# Fitting an antibody Fv to a DUF7352 domain

The surface this antibody covers is formed by the target's N-terminal strands, a short proline-containing loop between them, and neighbouring strands and loops that mix hydrophobic and acidic side chains. The target is a DUF7352 domain-containing protein from Pseudomonadota. All structures and binding effects described here are computed, not measured, and may be mistaken.

Target sequence: MKTIWKYTLQPDIILEMPAGAEVLSVREQGDEINMWALVDPNAEKEERRFMGFGTGHDVPSAMFKKFIGTAHLQGGSLVFHVFETYL

Starting Fv: VH: QVQLVESGGGVVQPGRSLRLSCAASGFTLSKYYMHWVRQAPGKGLEWVAIIFGSLGYSYYADSVKGRFTISRDNSKNTLHLQMNSLRAEDTAIYYCARDQFYQKGYSLHYGMTVWGQGTTVTVSS VL: QSVLTQPPSVSEAPRQRVTISCSGSSSNDEDMNINWYQQFPGKAPKLLIYYNDERPSGVSDRFSGSKSGTSASLAISGLQSEDEAYYYCAAFRFWLADGVFGGGTKLTVL

The two are predicted to dock like this:
Amino acid sequence: MKTIWKYTLQPDIILEMPAGAEVLSVREQGDEINMWALVDPNAEKEERRFMGFGTGHDVPSAMFKKFIGTAHLQGGSLVFHVFETYL
Amino acid sequence: QVQLVESGGGVVQPGRSLRLSCAASGFTLSKYYMHWVRQAPGKGLEWVAIIFGSLGYSYYADSVKGRFTISRDNSKNTLHLQMNSLRAEDTAIYYCARDQFYQKGYSLHYGMTVWGQGTTVTVSS
Amino acid sequence: QSVLTQPPSVSEAPRQRVTISCSGSSSNDEDMNINWYQQFPGKAPKLLIYYNDERPSGVSDRFSGSKSGTSASLAISGLQSEDEAYYYCAAFRFWLADGVFGGGTKLTVL
């Protein structure tokens, strides 16, 4: 049986996630950026890495696997773009 | 055993520089968020700097921004704080601390759970 | 710039309950998540509470945290002499590069 889990992100984080987890979305909640994924809670865990970058910052684009989404903090004055990256 | 040991403190004159080290054992330093936190004599705790991520992102308190540089040497598993243009108000015990950020399912765990013993910096003429 | 204000000291008799307050300075502080640290003289701090009300493994359930708006509280029930220490609230918002400790509260067990 699959369910949806919330993960609290940081600007460069390695998360332990159930294998095969499908990332659904990211968005801000307060001053945190959260990610939701569809997971099988019984699946073996694997490591997955996520990074966020501000608009205009230099980025290590060779590391990017997939764009996840954009979050707006502090009423939009801080904007971060979240990617899944290689480990 | 997980352990942090600070060194490099001492007495220096204002305007001079000092470099602190924090030796980590029992874990890989670059996999964690690492902090410097200081405490002036008879005063409370003050956050100073953080470094995290494989790319070494770093942030600083306003009181030290532009003067202090946090860094790490992953080959020696050592955290550093380069302190330039030292002022009397920088006099403090300096701690390094590991922030154990961990997400298990939807349960969030974080906070500075591992601390060193501290090293003392005195800035006086 | 966030500021966390704590009373400088609190005191209470053994076996009683005490609360230590921690107040943010502005409405922007309503979103801060608060940690609490215990520090004995001459020792490094120890994490007691994270994310407003969560206890790390090994911390007694006599310690509890809560937060409402910009105000947070640490409660200690069944006071014991070994609870006499300094207590600090703290907030770290990694995306905002913002970290702050409160001024600390000395707890005296009478």

HC and LC denote the antibody's heavy and light chains, each numbered sequentially. Every trial is compared with the parent, the best design up to that point.

## 1. LC F94G

Replacing LC F94 with glycine, in CDR-L3, has a strongly negative predicted effect. The phenylalanine rests against target Q10 and P11, and without it the complex cannot be modelled with confidence. Glycine removes the ring and loosens the backbone, and either change could unsettle the loop. The parent stays.

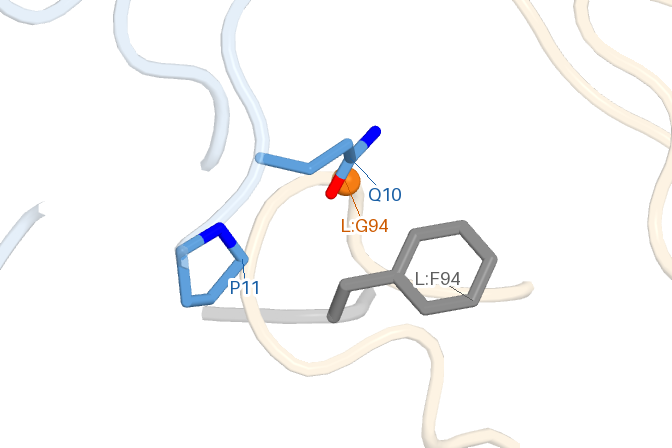
LC F94G, overlaid on the parent's pose near target Q10 and P11, with the old side chain gray, the new residue orange and the target blue. Each close-up shows one of several predicted models, with close polar atoms joined by dashes; the text follows the consensus of the predictions, so the two can differ.

## 2. HC K31R and HC S54I

Together, HC K31R and HC S54I are predicted to improve binding. In CDR-H1, the lysine has no lasting contact, whereas arginine forms a salt bridge with target E47. In CDR-H2, isoleucine trades serine's hydrogen bond to target R49 for packing against that residue, and its backbone hydrogen-bonds to target D12. Either replacement could be responsible, and both enter the parent.

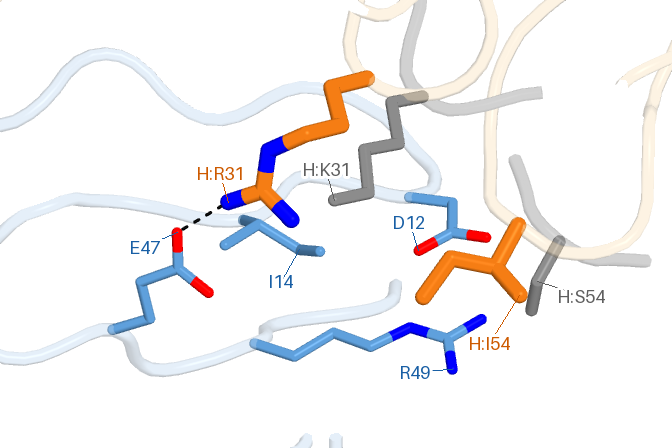
HC S54I and HC K31R with target D12, I14, E47 and R49.

## 3. HC Y57R

With HC Y57R, in CDR-H2, the design ranks higher. Tyrosine lies against target D12 and M51. Arginine instead hydrogen-bonds to the backbone of target P11 and G52 while contacting P11 and F53. Its long side chain and multiple donors probably let it bridge the loop and the strand. The replacement is carried forward.

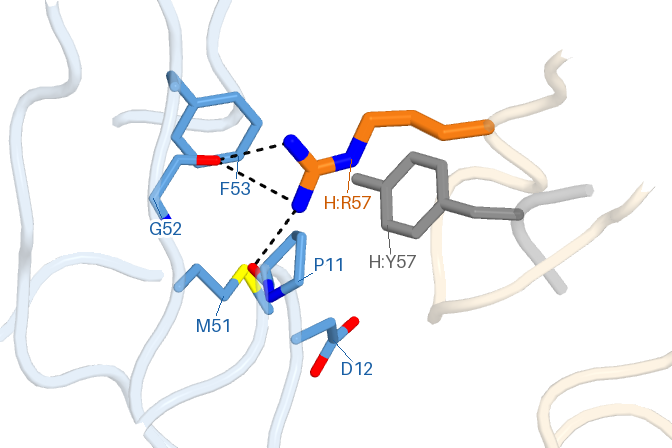
HC Y57R with target P11, D12, M51, G52 and F53.

## 4. LC Y51R and LC W95M

The pair LC Y51R and LC W95M is predicted to diminish binding. In CDR-L2, arginine turns a glancing contact with target E32 into a salt bridge. In CDR-L3, methionine keeps much of tryptophan's packing, but loses target L9 and G52, including the hydrogen bond to the L9 backbone. That loss plausibly outweighs the new charge pair, though the two are not separated. Neither is kept.

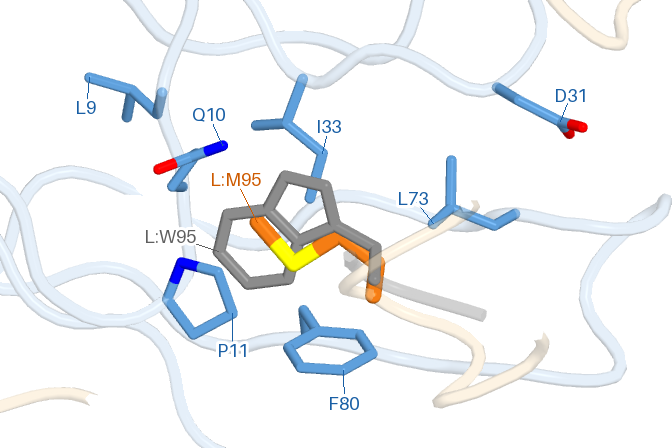
LC W95M among target L9, Q10, P11, I33, L73 and F80.

## 5. HC Y33L and LC Y51I

Combining HC Y33L with LC Y51I leaves the ranking essentially unchanged. In CDR-H1, leucine gives up tyrosine's packing and backbone hydrogen bond at target D12, and only grazes Q10. The LC isoleucine loses an already faint contact with target E32. Neither tyrosine appears essential here, and the parent stands.

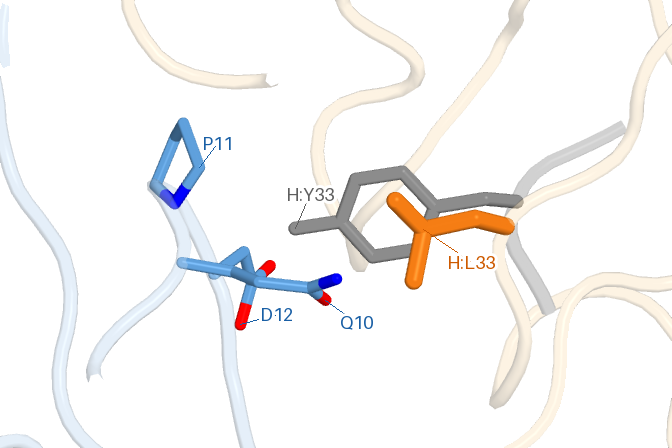
HC Y33L beside target Q10, P11 and D12.

## 6. HC Y33N

On its own, HC Y33N has a neutral predicted effect. The shorter asparagine hydrogen-bonds to target Q10 in place of the D12 backbone, so one polar contact may compensate for another. It is not adopted.

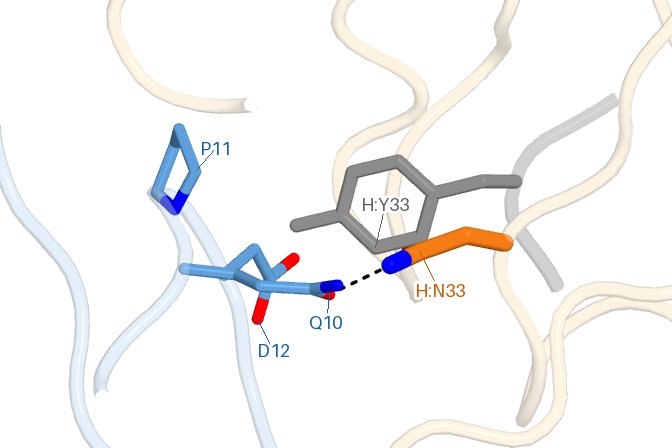
HC Y33N beside target Q10, P11 and D12.

## 7. HC Y106D and LC W95V

HC Y106D with LC W95V is predicted to impair binding severely. In CDR-H3, aspartate contacts target K6, which tyrosine only brushes. The LC valine still reaches target P11, I33, L73 and F80, but loses L9, Q10, G52 and the backbone hydrogen bond. As in trial 4, shrinking the tryptophan is a likely cost, although the aspartate may contribute. Both are discarded.

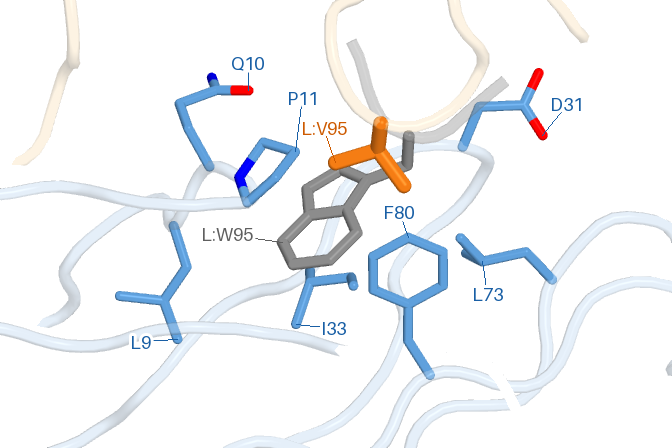
LC W95V among target L9, Q10, P11, I33, L73 and F80.

## 8. HC G53K and LC L96H

A design carrying HC G53K and LC L96H ranks far lower. In CDR-L3, histidine preserves leucine's packing on target D31, Q74 and L78 and adds a hydrogen bond to D31. In CDR-H2, lysine merely skims target D12, I13 and I14, while adjacent HC I54 loses its contacts with target D12 and M63. A long side chain in place of glycine may distort this loop, but the histidine cannot be ruled out. The parent is retained.

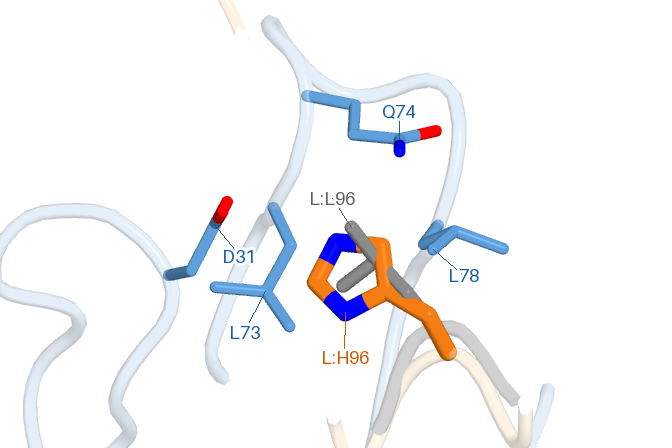
LC L96H with target D31, L73, Q74 and L78.

## 9. HC Y33Q and HC Y106W

Introducing HC Y33Q and HC Y106W makes little predicted difference. Glutamine keeps the hydrogen bond to the target D12 backbone and adds one to Q10, while tryptophan settles against target W5. Meanwhile, HC F101 loses target Q10 and LC F94 loses target P11, so gains and losses may cancel. Neither replacement goes forward.

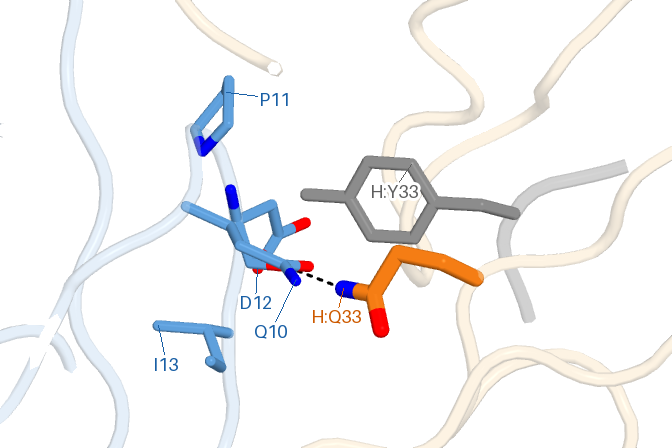
HC Y33Q with target Q10, P11, D12 and I13.

## 10. HC Y106P and LC D98Y

The replacements HC Y106P and LC D98Y are predicted to boost binding greatly. Where tyrosine only brushes target K6, proline lies along W5, K6 and Y7 and forms a main-chain hydrogen bond with T8. Its rigid ring may hold CDR-H3 in a shape that suits this strand. LC position 98 has no persistent target contact before or after, but an indirect contribution remains possible. Both join the parent.

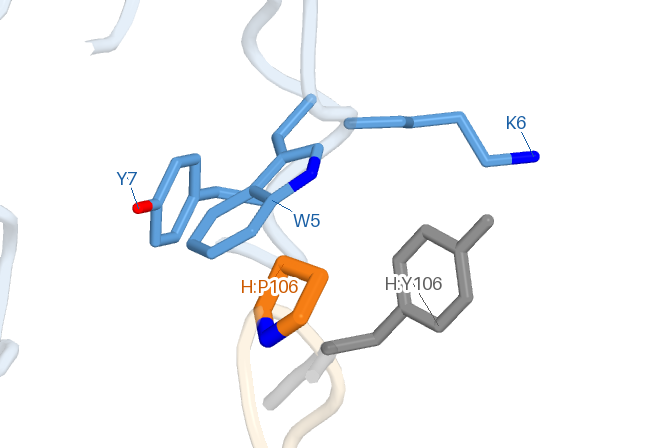
HC Y106P along target W5, K6 and Y7.

## 11. HC Y33F and HC R57S

For HC Y33F with HC R57S, the predicted effect is strongly negative. Phenylalanine, lacking the hydroxyl, loses the hydrogen bond to the target D12 backbone and shifts its packing from P11 to Q10. Serine loses all of arginine's contacts with target P11, G52 and F53. Since HC position 33 tolerates several earlier replacements, the serine is the likelier cause. The parent stays.

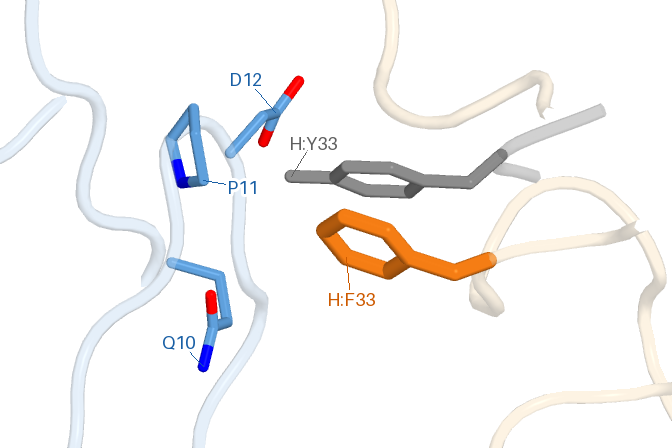
HC Y33F beside target Q10, P11 and D12.

## 12. LC D31N

LC D31N, in CDR-L1, ranks lower and is dropped. Aspartate sits at the fringe of target G30, and asparagine lightly touches G30 and E32. Removing a negative charge near an acidic loop might be expected to help, and these faint contacts do not explain the result.

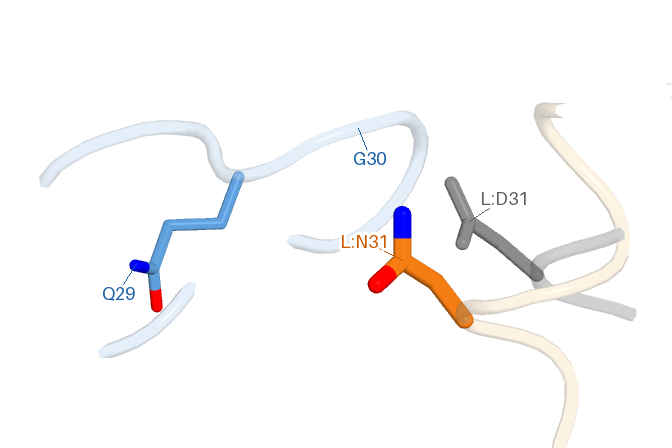
LC D31N near target Q29 and G30.

## 13. HC L55F

After HC L55F, in CDR-H2, predicted binding is about the same. Phenylalanine covers target D58, V59 and P60 just as leucine does, suggesting that this loop accepts a larger hydrophobic group without rewarding it. Leucine remains.

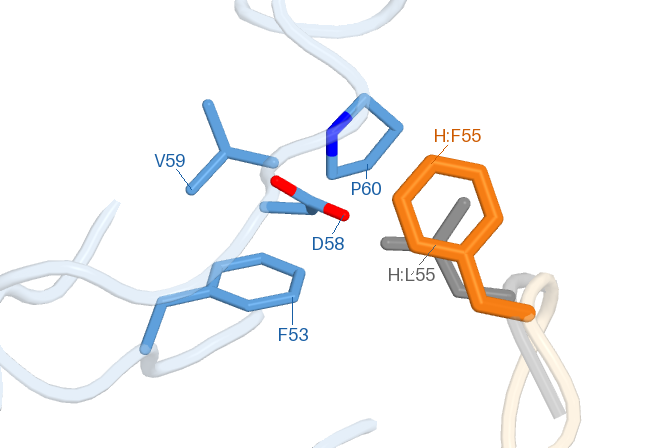
HC L55F with target F53, D58, V59 and P60.

## 14. HC F101W and LC R93D

Pairing HC F101W with LC R93D is predicted to diminish binding sharply. In CDR-H3, tryptophan keeps phenylalanine's contacts with target Q10 and I13, but HC P106 loses its hydrogen bond to target T8. In CDR-L3, arginine lies against target D31, whereas aspartate scarcely reaches it. Charge repulsion, displacement of CDR-H3 by the larger ring, or both could be responsible. Neither replacement is retained.

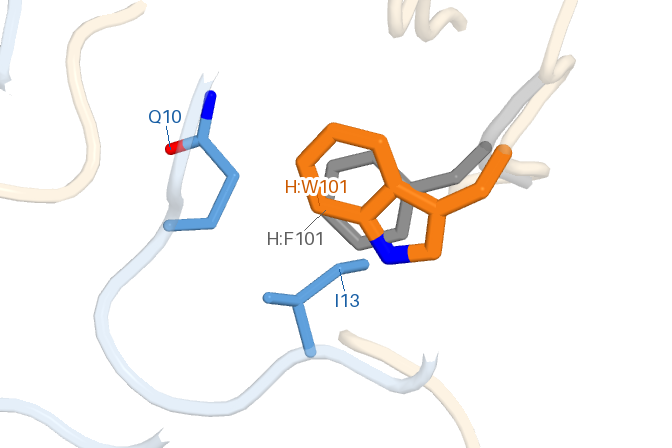
HC F101W against target Q10 and I13.

## 15. HC L55I

HC L55I ranks level with the parent, which is kept. Isoleucine holds on to target P60 but loses D58 and V59, suggesting that those two contacts add little.

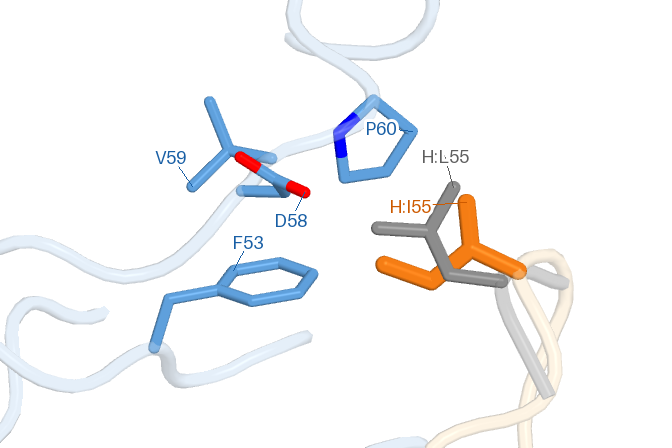
HC L55I with target F53, D58, V59 and P60.

## 16. HC R57G

By itself, HC R57G is predicted to impair binding. Glycine loses the hydrogen bonds to the target P11 and G52 backbone and the packing on F53. New contacts from HC I54 and HC L55 apparently fail to compensate. In agreement with trial 3, this supports a role for the arginine, which stays.

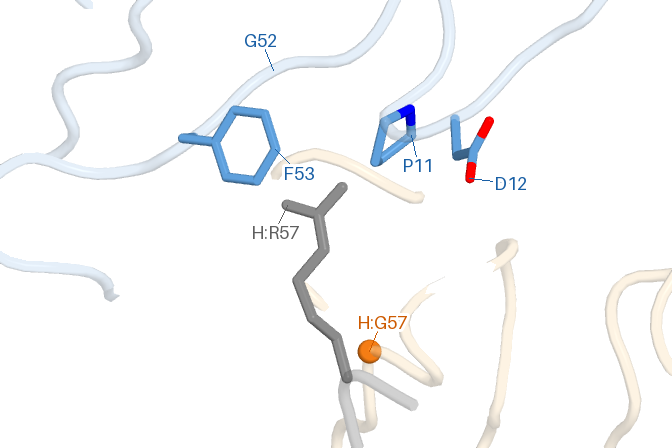
HC R57G with target P11, D12, G52 and F53.

## What the target asks of a binder

The best design comes from trial 10 and carries HC K31R, S54I, Y57R and Y106P, with LC D98Y. It ranks far higher than the starting Fv, and its interface is modelled with confidence.

Final Fv: VH: QVQLVESGGGVVQPGRSLRLSCAASGFTLSRYYMHWVRQAPGKGLEWVAIIFGILGRSYYADSVKGRFTISRDNSKNTLHLQMNSLRAEDTAIYYCARDQFYQKGPSLHYGMTVWGQGTTVTVSS VL: QSVLTQPPSVSEAPRQRVTISCSGSSSNDEDMNINWYQQFPGKAPKLLIYYNDERPSGVSDRFSGSKSGTSASLAISGLQSEDEAYYYCAAFRFWLAYGVFGGGTKLTVL

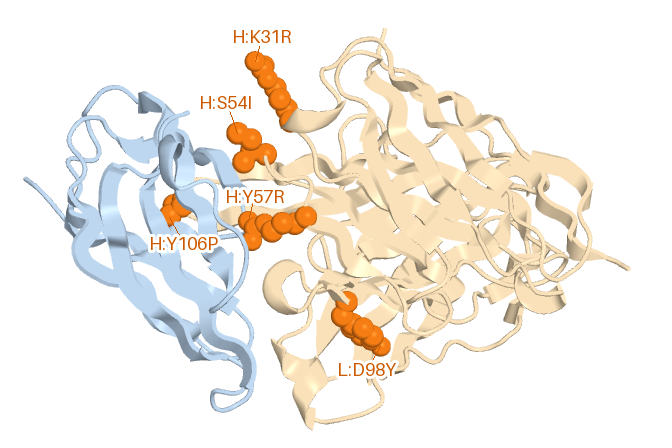
The final complex, with the target pale blue, the binder pale orange and side chains that differ from the start as orange spheres.

The predictions favor an interface centred on target L9 to D12. LC F94 supplies an aromatic ring against target Q10 and P11. LC W95 combines a backbone hydrogen bond to target L9 with broad packing on I33, L73 and F80. HC R57 provides a long donor that reaches the backbone of target P11 and G52.

On evidence from paired replacements, the predictions also favor proline at HC 106 along target W5 to T8, isoleucine at HC 54, and arginine at LC 93 facing target D31. HC 55 accepts each hydrophobic side chain tried, and HC 33 tolerates several substitutes.

The predictions argue against glycine at LC 94, short residues at HC 57 and asparagine at LC 31. Less directly, they discourage shrinking LC W95, adding bulk at HC G53 and placing an acid at LC 93.